The target is an MbtH domain protein: MDELVQRLSEGKHPVEVGLRPEKTVTAFKESIDRGYVYIKFTQTRGGTELGVQLDEKACNFQTTNFEQATGTAHIEGDLTLNYVKVRCIADINLPTLTGEGNLEPVTEVTVA

The starting binder is a nanobody: QVQLVESGGGVVQPGRSLRLSCAASGFTSSINAMGWYRQAPGKQRELVASIFIIGGYKNYADSVKGRFTISRDNSKNTMYLQMNSLKPEDTAVYYCATSEDNAISEEVRYHWGQGTQVTVSS

Modelled complex:
Amino acid sequence: MDELVQRLSEGKHPVEVGLRPEKTVTAFKESIDRGYVYIKFTQTRGGTELGVQLDEKACNFQTTNFEQATGTAHIEGDLTLNYVKVRCIADINLPTLTGEGNLEPVTEVTVA
Amino acid sequence: QVQLVESGGGVVQPGRSLRLSCAASGFTSSINAMGWYRQAPGKQRELVASIFIIGGYKNYADSVKGRFTISRDNSKNTMYLQMNSLKPEDTAVYYCATSEDNAISEEVRYHWGQGTQVTVSS
């Protein structure tokens, strides 16, 4: 198992949302609506920024108020990191656009 | 495989500008992120700037924010680094890097160019 993938799969890690040109809740909502968000794991050397293809059915916004910028957004999605397919799972606090997240390696069925 | 060719390095005085280019060829459809790294003598290689192909999201090292700009030609596999207000501390070999992952980190596996020297000296 790749060392970065293994490290980010063990426990919970601080994350923040990658947004340009400004870190706003409106921009975060727009990225969610596009189905693709950037999540930065901040405690690796120089940070680790991931482009995450959202799994809309696994995301949860029941406690999220995008208009008031309150609550927590639960996001889940997929990417490849160092040739390992992983799932990225993160809970983002809207007031700060920061939170906690982790990776989960995905076991694939080999097609003969 | 991806082939990367850097250009635009040189020797300049402090306060001047340089523009680096990185042209990618070969299996370029596998590229998902691109970046510039630099390495000064006796130091570890560090990320300077990066761009994700999807969405064009850009990131910069704190030491270059406001002075350097990464850009990409939408129709080509060419990345640029505009380096303004150069300082002696920017002296390094600059490397173009590409990633097949949707990730930018010092711990991601990249394809690397050969590097181009940038020297900022009075």
């Amino acid at each position: 198992m790749d060392e970065l993938v293994q490290r980010l799969s063990e426990g919970k890690h601080p994350v923040e949302v990658g947004l340009r040109p400004e870190k706003t809740v409106t921009a975060f909502k727009e990225s969610i609506d596009r189905g693709y968000v950037y999540i930065k794991f901040t405690q690796t050397r120089g940070g680790t920024e991931l482009g995450v293809q959202l799994d809309e059915k696994a995301c949860n916004f029941q406690t999220t108020n995008f208009e008031q910028a309150t609550g927590t957004a639960h996001i889940e999605g997929d990417l490849t990191l160092n040739y390992v397919k992983v799932r990225c799972i993160a809970d983002i606090n809207l007031p700060t656009l920061t939170g906690e997240g982790n990776l989960e390696p995905v076991t694939e069925v080999t097609v003969a | 495989q991806v082939q990367l060719v850097e250009s635009g390095g040189g020797v300049v005085q402090p306060g001047r500008s340089l523009r680096l280019s990185c042209a990618a060829s070969g299996f370029t459809s596998s590229i998902n992120a691109m970046g510039w790294y630099r390495q000064a003598p006796g130091k570890q290689r560090e990320l300077v700037a990066s761009i994700f192909i999807i969405g064009g999201y850009k990131n910069y090292a704190d030491s270059v924010k406001g002075r350097f700009t990464i850009s990409r030609d939408n129709s080509k596999n060419t990345m640029y680094l505009q380096m303004n207000s150069l300082k002696p501390e920017d002296t390094a070999v600059y490397y173009c890097a590409t990633s097949e992952d949707n990730a930018i980190s010092e711990e991601v596996r990249y394809h690397w160019g050969q590097g181009t020297q940038v020297t900022v000296s009075s």

The site centers on target strands carrying Y36, Y38, T48 to G51 and L79 to L81. Loops add R20, R45, N82 and Y83, and the target's N-terminal region adds D2, L4 and R7. Numbering is sequential along each chain. All structures and outcomes here are computed predictions, not measurements. Each step mutates the template, the best design so far.

Binder F52, in CDR2, rests against target Y38 and E49. Should F52Y be considered a gain-of-binding variant?

Result: No, it is predicted to lose binding. No reliable pose emerges, so a poor fit of the added hydroxyl is only a guess.

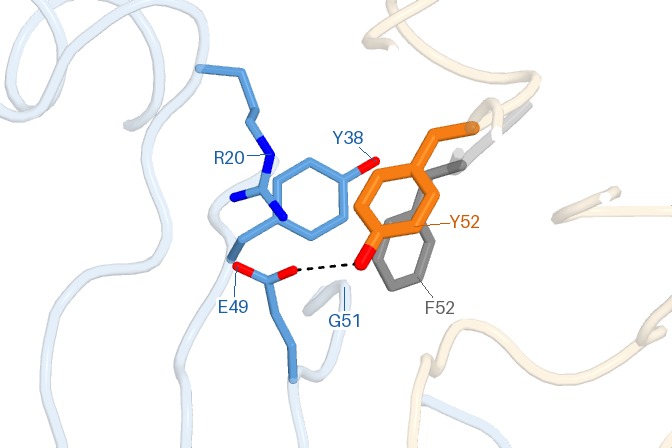
F52Y, with the old side chain gray, the new one orange, and target R20, Y38, E49 and G51 blue. The close-ups each come from a single predicted structure, whose polar contacts are dashed; the text counts only contacts that most of the models share.

Binder S105, in CDR3, touches and hydrogen-bonds to target T48. True or false: S105G would favor binding.

Result: True, by prediction, and S105G enters the template. Glycine only grazes target G47, and binder E100 loses its packing against target Y83. The contacts do not explain the gain; backbone flexibility may help.

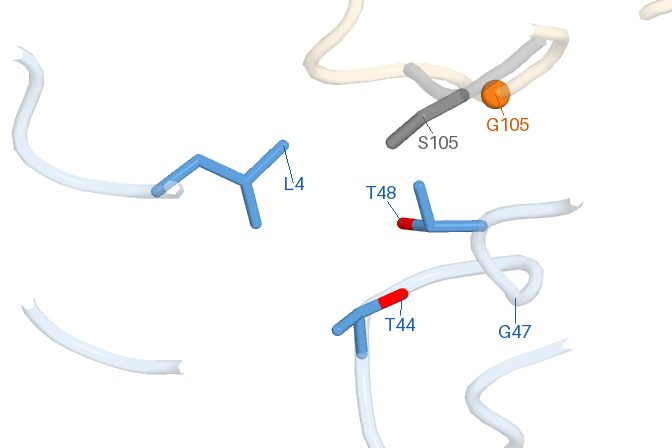
S105G beside target G47 and T48.

Binder F52 lies against target Y38 and E49. What would you expect from F52H?

Result: Expect weaker binding. Histidine keeps the Y38 contact and hydrogen-bonds to E49, while binder Y57 leaves target G18. A polar ring seems a poor substitute for a hydrophobic one.

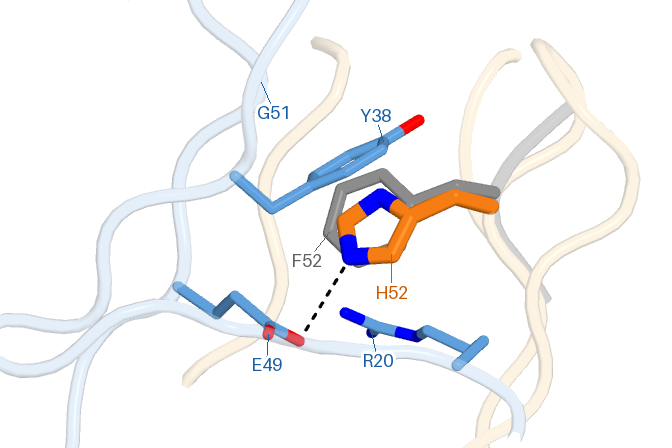
F52H beside target Y38 and E49.

Binder Y57, in CDR2, contacts target G18, L19, R20 and Y38 and hydrogen-bonds to E49. Would Y57D outcompete the template?

Result: Yes, it is predicted to, and Y57D is kept. Aspartate forms a salt bridge with target R34, a hydrogen bond to Y38 and a backbone hydrogen bond to R20. Binder S50 and F52 also engage R20, though binder I54 and N102 lose hydrogen bonds to target Y38 and Y36. A small acid probably suits these arginines.

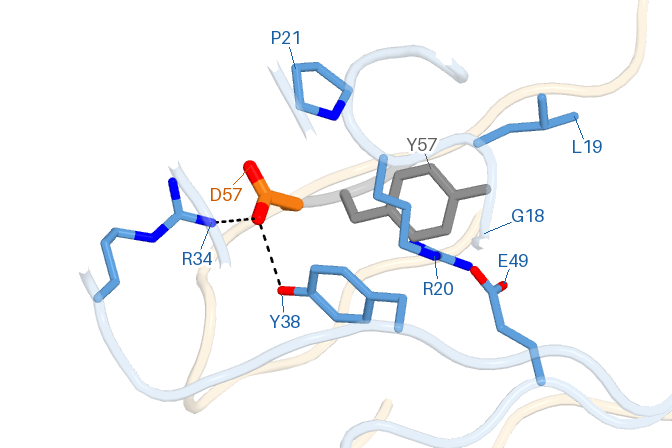
Y57D among target R20, R34, Y38 and E49.

Binder D57 now engages target R20, R34 and Y38. Is D57W a gain-of-binding variant?

Result: No, predicted binding falls sharply. Tryptophan lies against target G18, R20, Y38 and E49, and the binder's I54 and N102 hydrogen bonds return. Losing the R34 salt bridge and the hold of binder S50 and F52 on R20 apparently matters more.

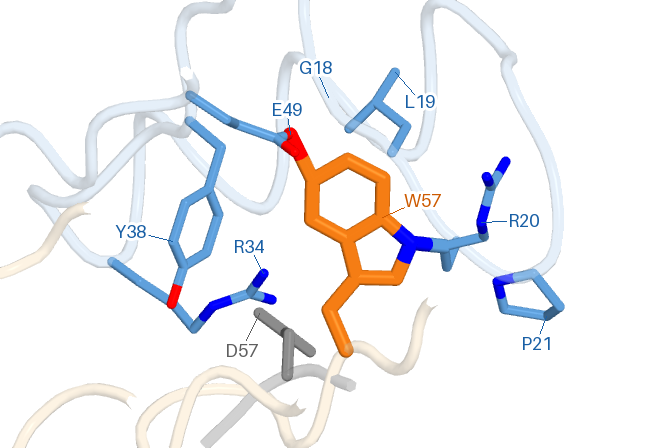
D57W among target G18, R20, R34 and Y38.

Binder E107, in CDR3, forms a salt bridge with target R7, touches L4 and hydrogen-bonds to the R45 backbone. True or false: E107D would favor binding.

Result: False; it is predicted to disfavor binding. Aspartate keeps L4 and a backbone hydrogen bond to target N82 but loses R7 and R45, probably because it is too short.

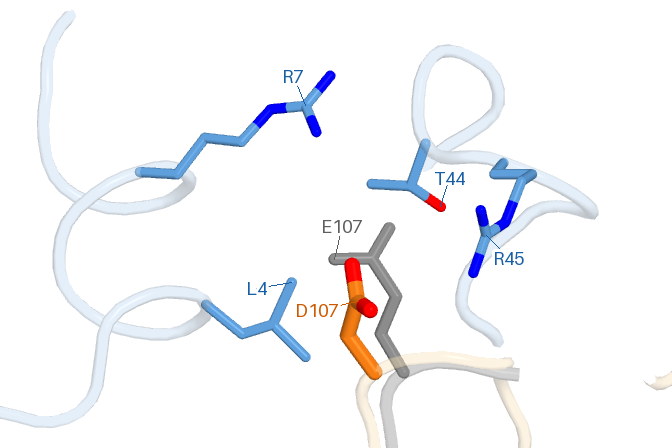
E107D near target L4, R7 and R45.

Binder A103, in CDR3, lightly brushes target E49, L50 and L81. What would you expect if A103W were applied?

Result: Expect much weaker binding. The variant cannot be placed with confidence. Alanine's sparse contacts may reflect a tight space with no room for an indole ring.

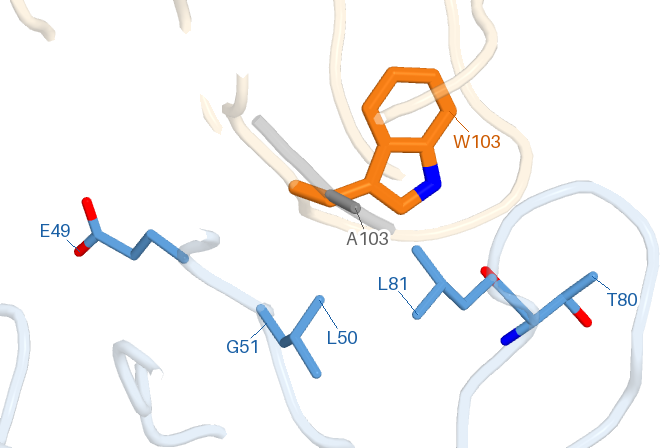
A103W near target E49, L50 and L81.

Binder D57 pairs with target R34 and lies against R20. Would the charge reversal D57R outcompete the template?

Result: No, it is predicted to lose by a wide margin. Arginine gains a salt bridge to target E49 but puts positive charge beside R20, which loses its contacts with binder S50 and F52. Repulsion and the missing R34 pairing likely outweigh the new bridge.

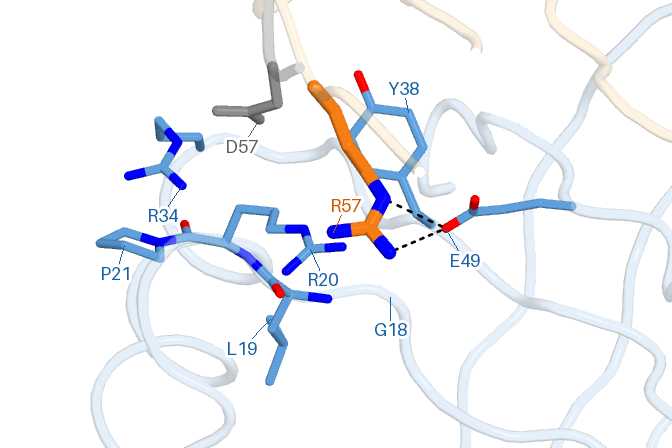
D57R among target R20, R34 and E49.

Binder H111, in CDR3, makes only glancing contact with target Y83. Should H111A count as a gain-of-binding mutation?

Result: No, modelled binding drops. Alanine has no lasting target contact. Elsewhere, binder S50 releases target R20 and binder F52 leaves target L50, while binder K58 and N102 gain hydrogen bonds. Histidine may act indirectly, by supporting the loop's shape.

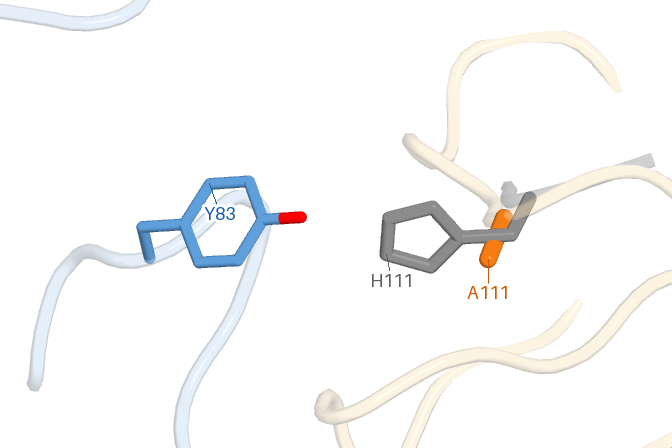
H111A beside target Y83.

Binder D57 makes polar contacts with target R20, R34 and Y38. True or false: D57F would favor binding.

Result: False; computed binding weakens. Phenylalanine covers target G18, L19, R20 and Y38, much as tyrosine does, but gives up those polar bonds. This again suggests that negative charge is worth more here than aromatic surface.

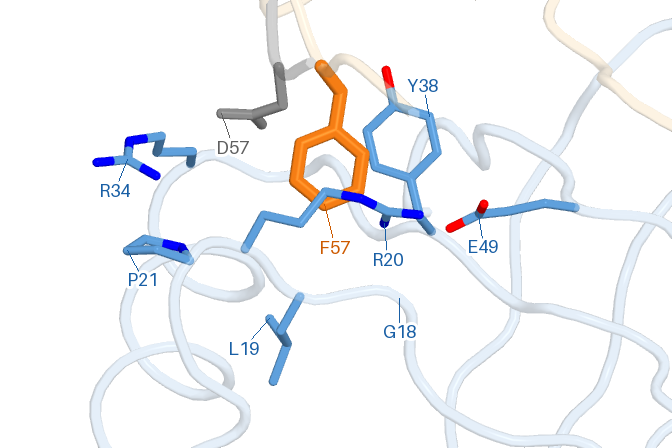
D57F among target G18, L19, R20 and Y38.

Binder S50, in CDR2, hydrogen-bonds to target R20 through its side chain and backbone. What would you expect from S50G?

Result: Expect weaker binding. Glycine keeps no stable contact, and binder F52 and D57 loosen their hold on R20, although binder Q44 and I54 gain hydrogen bonds. The serine hydroxyl may help position that arginine.

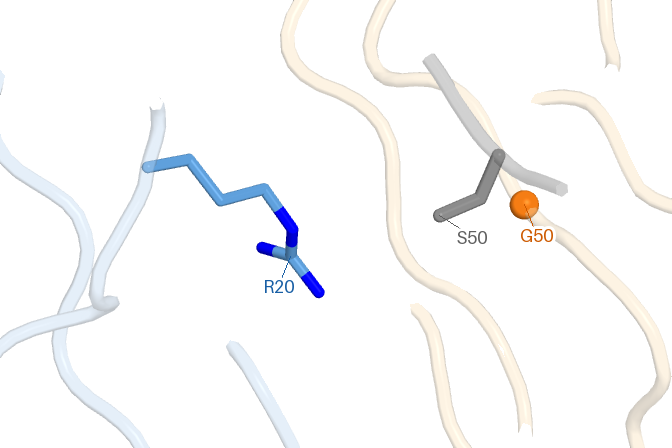
S50G beside target R20.

Would S50E, which replaces that same serine partner of target R20 with an acid, outcompete the template?

Result: No, it is predicted to fall far behind, and no dependable pose emerges. Despite its complementary charge, glutamate may be too large for the serine's place.

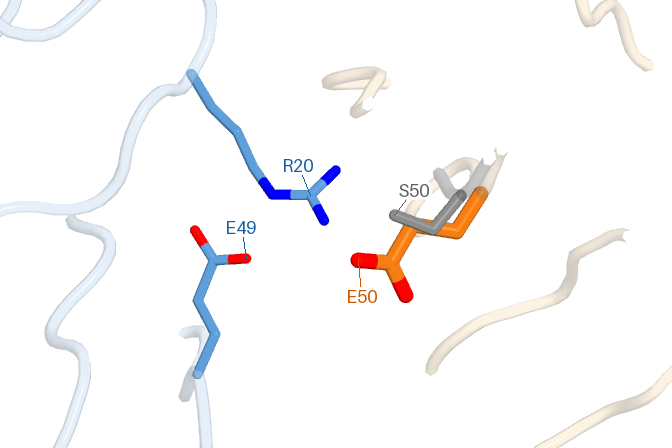
S50E laid onto the template's pose, near target R20 and E49.

Binder D101, in CDR3, contacts target T80, L81 and N82 and hydrogen-bonds to the backbone of N82 and Y83. Should D101S be considered a gain-of-binding variant?

Result: Yes, it gains predicted binding and becomes the template. Serine retains just the L81 contact and the bond to the N82 backbone. Contacts alone do not account for this; a small neutral group may cost less to bury than a carboxylate.

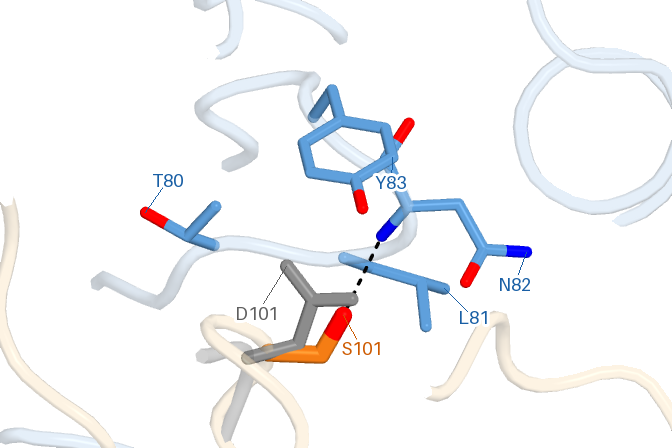
D101S along target T80, L81, N82 and Y83.

Binder E100, in CDR3, skims target T80 and Y83. True or false: E100D would favor binding.

Result: False; the prediction is weaker binding. Aspartate settles against Y83, so lost contact is no clear explanation. The shorter side chain may hold its charge in a less favorable spot.

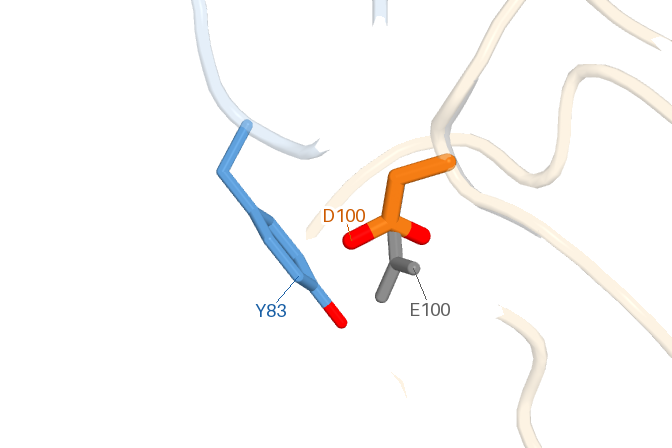
E100D beside target Y83.

Binder F52 now nestles among target R20, Y38, E49, L50 and G51. What would you expect from F52Q?

Result: Expect far weaker binding. Glutamine touches Y38 and hydrogen-bonds to E49, but the pose shifts, and binder D57, N59 and S101 each lose a contact. Together with tyrosine and histidine, this suggests that the position needs a fully nonpolar ring.

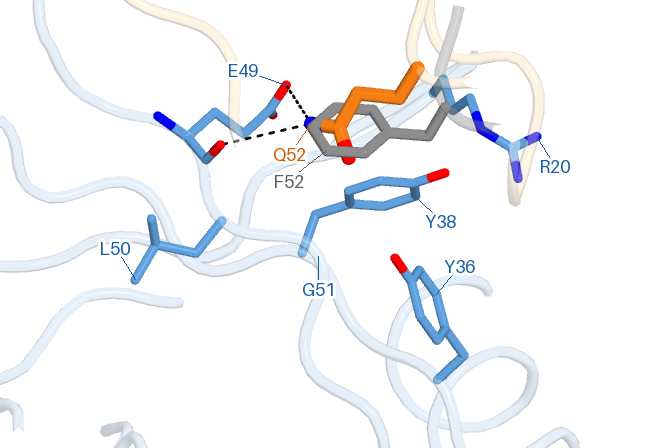
F52Q among target R20, Y38, E49, L50 and G51.

Binder N102, in CDR3, pairs backbone to backbone with target G51 and T80, touches L79, and bonds its side chain to the T80 backbone. Would N102P outcompete the template?

Result: No, it is predicted to lose heavily, with no trustworthy pose. Proline lacks an amide hydrogen and restricts the backbone, which probably disrupts the pairing.

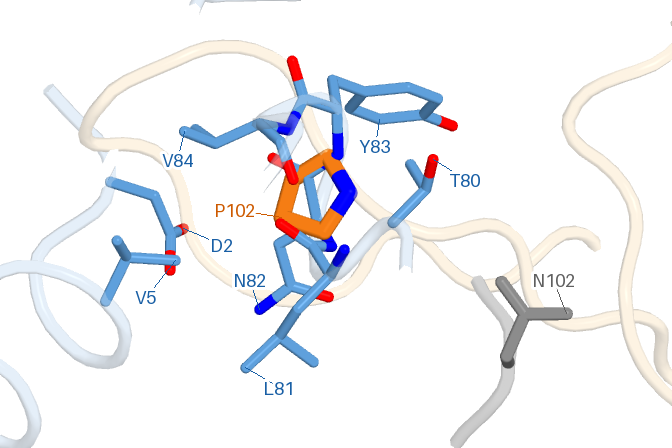
N102P laid onto the template's pose, near target T80, L81 and N82.

Binder R109, in CDR3, forms a salt bridge with target D2, leans on Y83 and hydrogen-bonds through its backbone to N82. Is R109P a gain-of-binding variant?

Result: No, the predicted loss is large. Proline keeps only packing against N82, and binder E107 loses its backbone bond to that residue. New contacts from binder S101 and E106 apparently cannot replace the charge pair and backbone bonds.

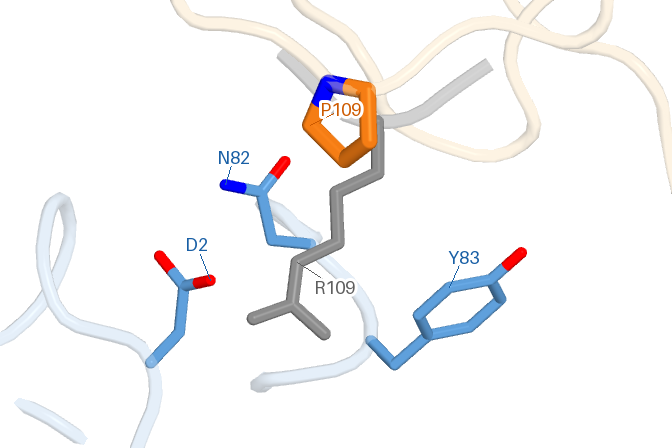
R109P near target D2, N82 and Y83.

The best design carries Y57D/D101S/S105G and is predicted to bind far better than the start, with a confidently modelled interface: QVQLVESGGGVVQPGRSLRLSCAASGFTSSINAMGWYRQAPGKQRELVASIFIIGGDKNYADSVKGRFTISRDNSKNTMYLQMNSLKPEDTAVYYCATSESNAIGEEVRYHWGQGTQVTVSS

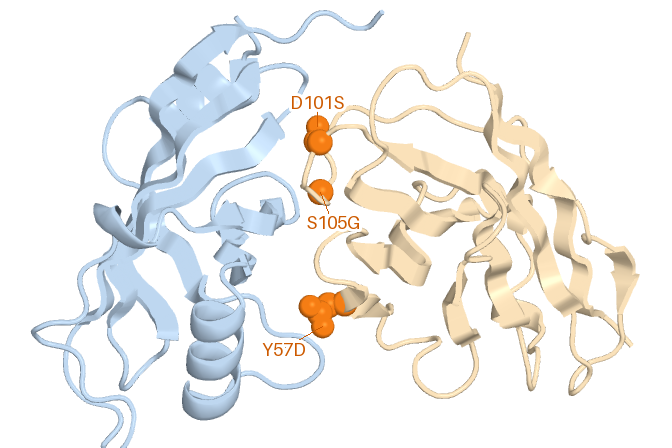
The final complex, with the target pale blue, the binder pale orange and Y57D/D101S/S105G as orange spheres.

What does this target want from a binder? In CDR2, the predictions favor phenylalanine at 52 against target Y38 and E49 to G51, with binder I54 on target Y36. Near target R20 they favor aspartate at 57 and serine at 50, although the R34 salt bridge and the serine's bonds are not steady features of the final model.

In CDR3, they favor backbone pairing by N102 and I104 with the target's strands, small residues at 101, 103 and 105, and long charged side chains at 107 and 109 that reach target R7 and D2. Binder E100 and H111 fare better than their tested replacements despite little contact. The predictions argue against polar groups at 52, aromatic or positive residues at 57, glycine or glutamate at 50, bulk at 103, a shorter acid at 107, and proline where the binder's backbone makes hydrogen bonds.